# Side-chain replacements in a nanobody against bacterial polynucleotide kinase

This site on bacterial polynucleotide kinase mixes small nonpolar side chains with polar and charged ones. A binder must cover the former without stripping water from the latter and leaving them unpaired. All structures and outcomes here are computational predictions, not measurements.

Target sequence: MEKTFAIDFDGVIHAYSRGWQASGDIYDKPIPGAREAMANLVSQGFQVAILTARLNPKFDDAPEQKKKIITWLAENEFAEGVHYHEVTNNKPSAIAYIDDRAVRFTNWDQTNEVLHDLVNKGGY

Starting nanobody: QVQLVESGGGLVQAGGSLRLSCTASGRTSSIRILAWFRQAPGKEREFLATVIVINDRTYYMDSVKGRFTISRDKGKNTVYLQMDSLKPEDTAVYYCTAFVWDGTGKEYWGQGTQVTVSS

Numbering is sequential along each chain and follows no antibody scheme. Every replacement is in the binder, and each variant is compared with the parent sequence, the best design so far.

## F to L at position 99, W to D at position 101

In CDR3, F99 rests against target A39, N40 and S43, and W101 against target E36 and N40. For binding, the pair is predicted to be very harmful. No reliable pose emerges, perhaps because two rings covering the target helix disappear together.

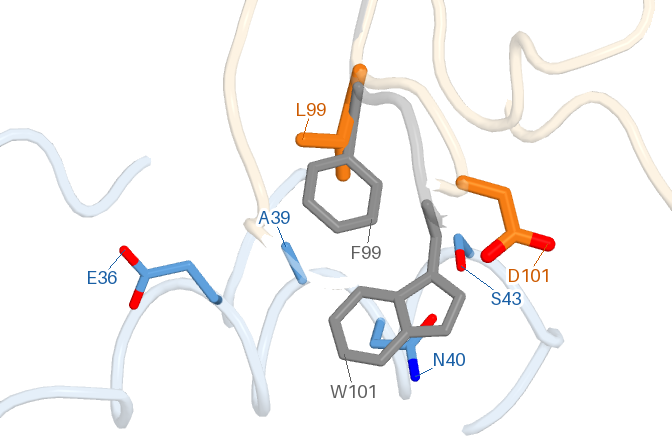
Replacements at 99 and 101 (old side chains gray, new orange) beside target E36, A39, N40 and S43 (blue). In every panel, a dashed line is a polar contact in that particular model; the text counts only contacts that most of the models share.

## T to H at position 50, R to I at position 57

In CDR2, T50 touches target G81, and R57 forms a salt bridge with target E2. This variant sharply reduces modelled affinity. Its placement is uncertain, possibly through crowding at G81 or loss of the charge pair.

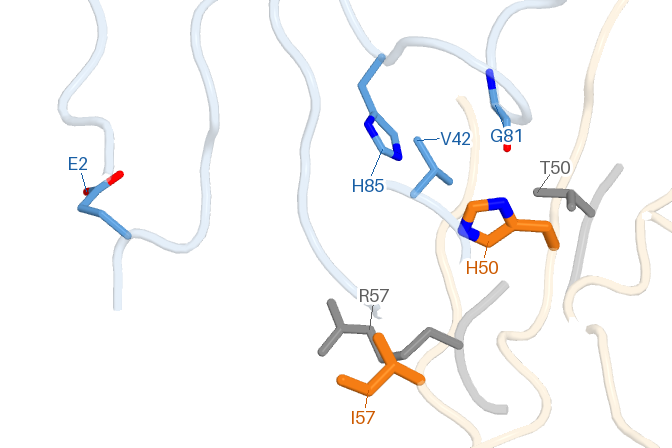
Replacements at 50 and 57 near target E2 and G81.

## Y to E at position 59, W to L at position 101

Binder Y59 hydrogen-bonds to target E80 and touches G81 and H85, while binder W101 covers the helix. Relative to the parent sequence, predicted affinity is greatly lowered. No dependable complex forms, and the new glutamate may repel E80.

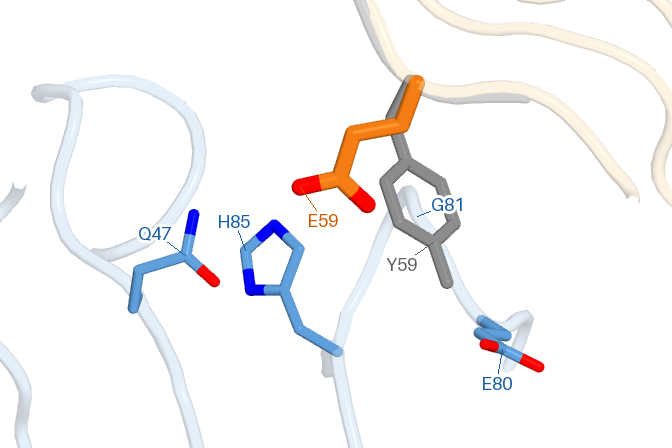
The replacement at 59, overlaid on the parent pose, near target E80, G81 and H85.

## N to S at position 55, F to V at position 99

Binder N55 grazes target G45, and binder F99 lies on the helix. These replacements are computed to be highly detrimental to binding. Contacts are unresolved, though valine may be too short to reach target A39.

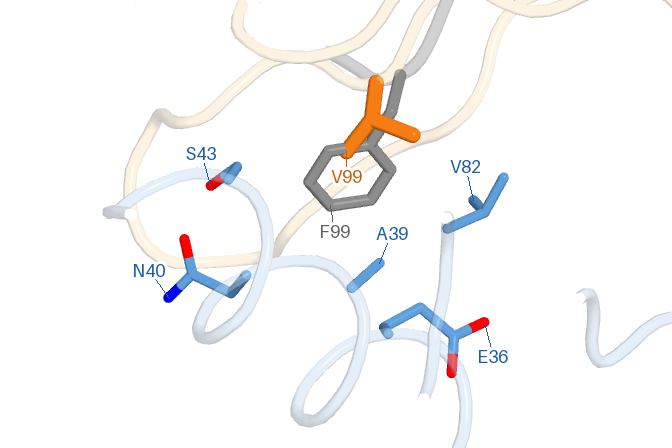
The replacement at 99 beside target A39, N40 and S43.

## R to F at position 32, I to L at position 33

In CDR1, R32 hydrogen-bonds to target N40, and I33 contacts target V42 and S43. The change is strongly affinity-reducing in the prediction. The binder finds no clear position, possibly because phenylalanine cannot supply that hydrogen bond.

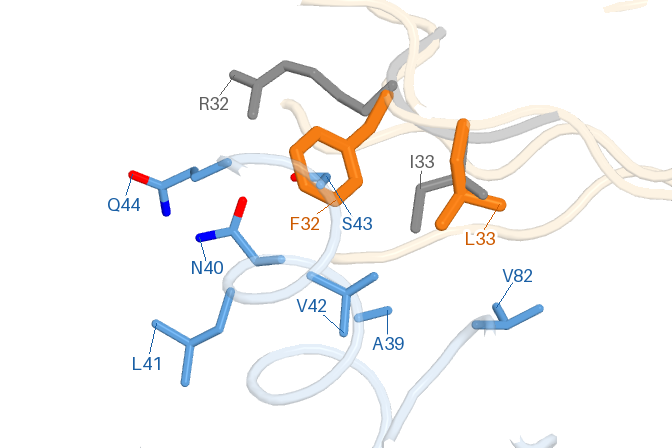
Replacements at 32 and 33, overlaid on the parent pose, near target N40, V42 and S43.

## I to N at position 33, F to N at position 99

Binder I33 and F99 together cover target A39, N40, V42 and S43. Expected affinity falls far below that of the parent sequence. The pose is unreliable, plausibly because polar amides suit the nonpolar A39 and V42 poorly.

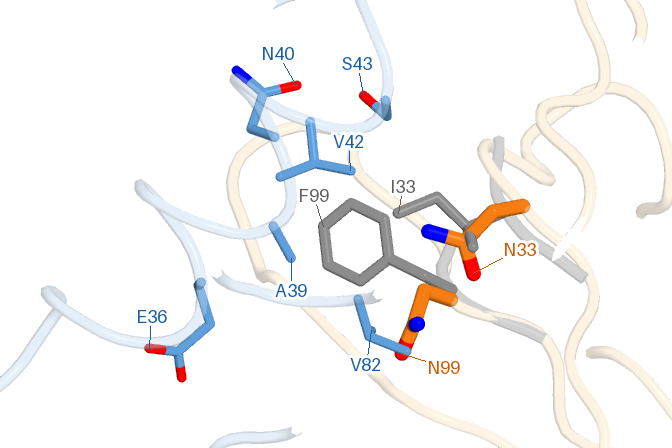
Replacements at 33 and 99, overlaid on the parent pose, near target A39, V42 and S43.

## I to D at position 54, R to K at position 57

Binder I54 touches target Q44, and binder R57 pairs with target E2. Predicted binding is severely harmed, and no convincing pose remains. Lysine keeps the charge, so its different geometry or the lost isoleucine packing may be responsible.

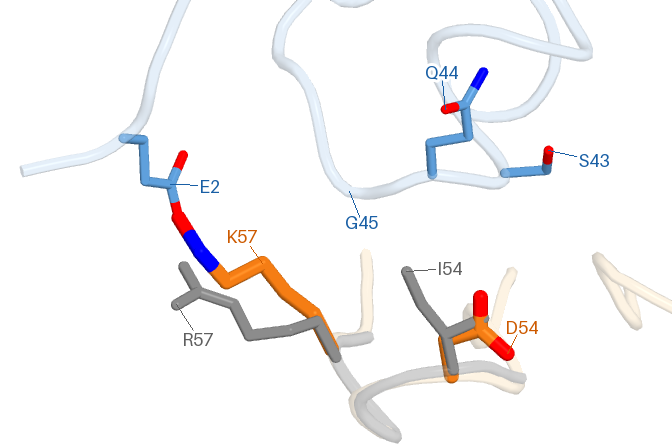
Replacements at 54 and 57 near target E2 and Q44.

## R to Q at position 32, R to S at position 57

These binder arginines engage target N40 and E2, respectively. The variant brings a large loss of computed affinity. Its docking is uncertain, and removing two positive charges may be costly against an acid-rich site.

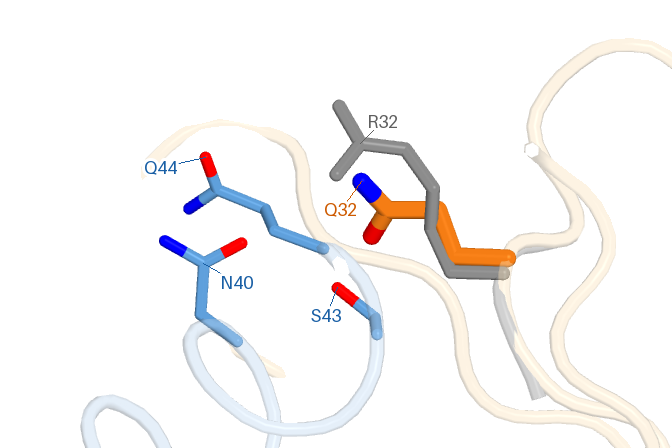
The replacement at 32 beside target N40, S43 and Q44.

## R to L at position 32, I to N at position 52

Binder R32 bonds to target N40, while binder I52 sits against target V42 and S43. Modelled affinity is much lower, so the starting design remains the parent sequence. No trustworthy pose appears, perhaps because a hydrogen bond and a nonpolar contact are both sacrificed.

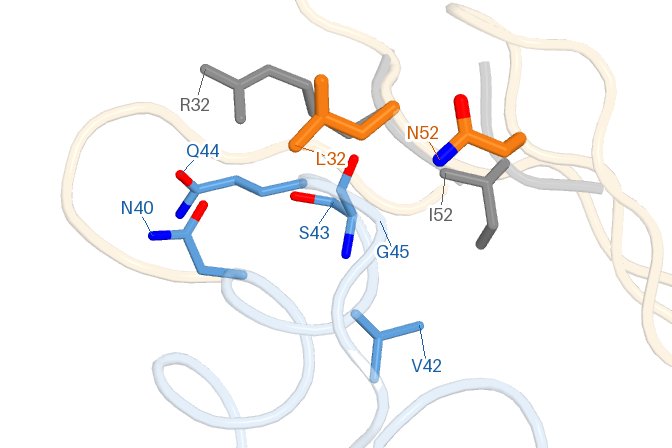
Replacements at 32 and 52, overlaid on the parent pose, near target N40, V42 and S43.

## F to L at position 99, E to L at position 107

Binder F99 covers the helix, and binder E107 makes a salt bridge with target R35 and a hydrogen bond with H83. For binding, the pair is predicted to be beneficial, and both replacements carry forward.

Both leucines touch target V82, and L99 retains the A39 contact. Binder T104 and G105 gain backbone hydrogen bonds to target R35 and H83, respectively. These gains may outweigh binder K106 approaching the like-charged R35 and binder Y59 leaving target E80 and G81. Neither leucine can be credited alone.

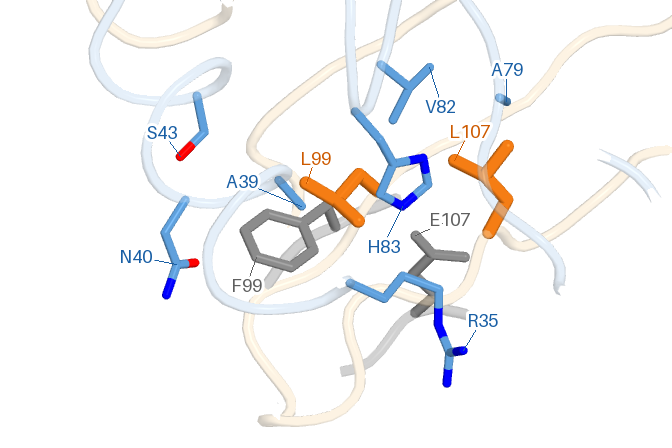
Replacements at 99 and 107 near target R35, A39, V82 and H83.

## R to K at position 57, G to K at position 105

Binder R57 pairs with target E2, and binder G105 has a backbone bond to target H83. This change heavily reduces predicted affinity, leaving the pose undetermined. Lysine may imitate arginine poorly at 57, or add unwelcome charge near target R35 at 105.

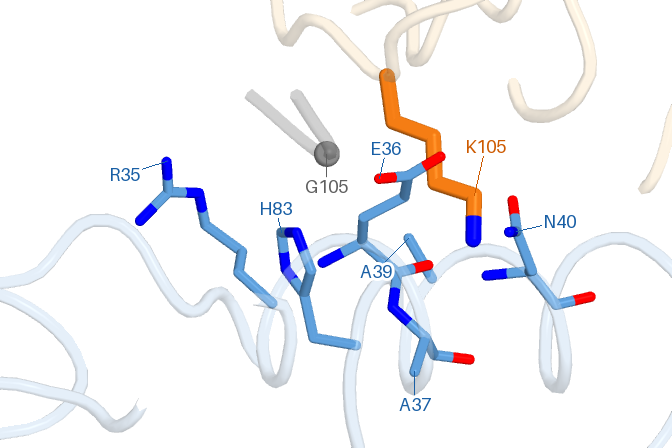
The replacement at 105, overlaid on the parent pose, near target R35, E36 and H83.

## I to V at position 52, L to R at position 99

Binder I52 contacts target V42 and S43, and binder L99 contacts target A39 and V82. Against the parent sequence, computed affinity drops steeply. No credible pose results, probably because a charge enters a nonpolar patch, although the shorter valine may contribute.

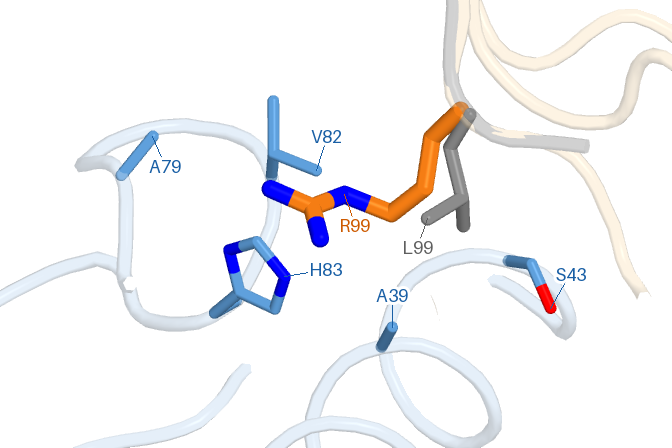
The replacement at 99, overlaid on the parent pose, near target A39 and V82.

## I to Y at position 33, R to L at position 57

Binder I33 now touches target V42, S43 and V82, while binder R57 holds target E2. The replacements are expected to damage binding badly. The arrangement is unresolved; tyrosine may be too bulky, and leucine cannot form the salt bridge.

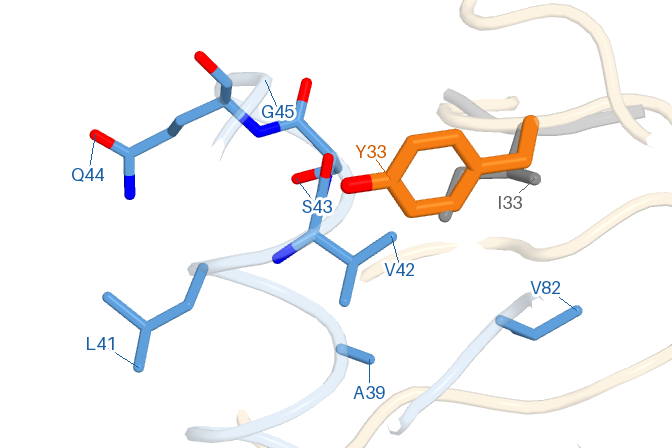
The replacement at 33, overlaid on the parent pose, near target V42, S43 and V82.

## I to L at position 33, W to D at position 101

Binder I33 contacts target V42, S43 and V82, whereas binder W101 now only brushes target N40. The variant is predicted to enhance affinity and becomes the parent sequence.

Binder L33 keeps only the V82 contact, D101 has no lasting partner, and T50 loses its packing against target G81. These contacts do not explain the gain. Each replacement appears earlier in an unfavorable pair, which suggests that context matters: tryptophan may become dispensable once CDR3 has other contacts.

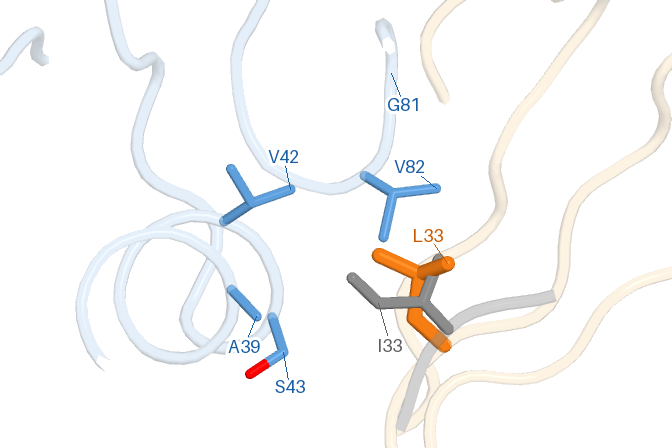
The replacement at 33 beside target V42, S43 and V82.

## L to E at position 99, G to A at position 105

Binder L99 rests on target A39, and binder G105 bonds to target H83. Predicted affinity is lowered greatly, and the parent sequence stands.

Binder E99 touches target V82, while binder A105 keeps the backbone bond and meets target R35 and E36. The salt bridge from binder R57 to target E2 disappears. That loss, or a carboxylate against valine, may explain the decline.

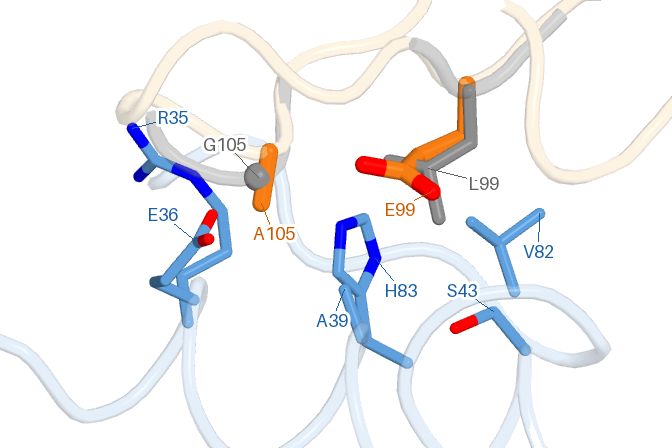
Replacements at 99 and 105 near target R35, E36, V82 and H83.

## The resulting design and the target's preferences

The best design carries L33, L99, D101 and L107. It has a confidently modelled interface and is predicted to bind far better than the start.

Final sequence: QVQLVESGGGLVQAGGSLRLSCTASGRTSSIRLLAWFRQAPGKEREFLATVIVINDRTYYMDSVKGRFTISRDKGKNTVYLQMDSLKPEDTAVYYCTALVDDGTGKLYWGQGTQVTVSS

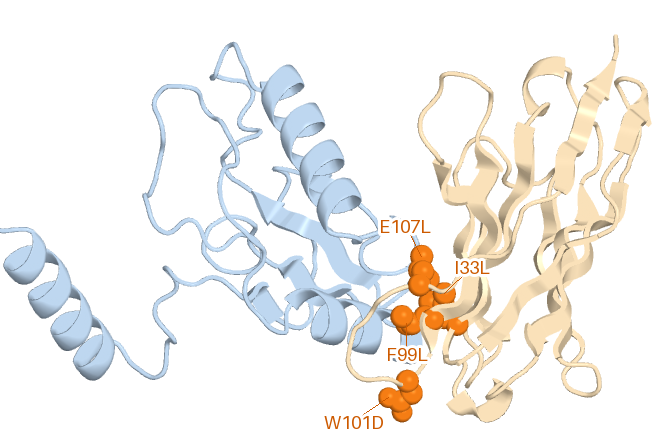
The final complex, with target pale blue, binder pale orange and changed side chains as orange spheres.

The predictions favor a nonpolar center: binder leucines at 33 and 107 against target V82, leucine at 99 against A39, and isoleucine at 52 against V42 and S43. Binder F37 and F47, both untested, join Y59 in providing aromatic cover for the target loop around G81.

Around this center, the favored designs keep arginines at 32 and 57 for target N40 and E2. Binder T104 and G105 make backbone hydrogen bonds to target R35 and H83, binder T50 bonds to the backbone of target G81, and binder K106 pairs with target E77.

The predictions disfavor polar or charged residues at 99, asparagine or tyrosine at 33, and replacement of R32, I52, R57 or G105. Because every variant changes two positions, each preference remains an inference.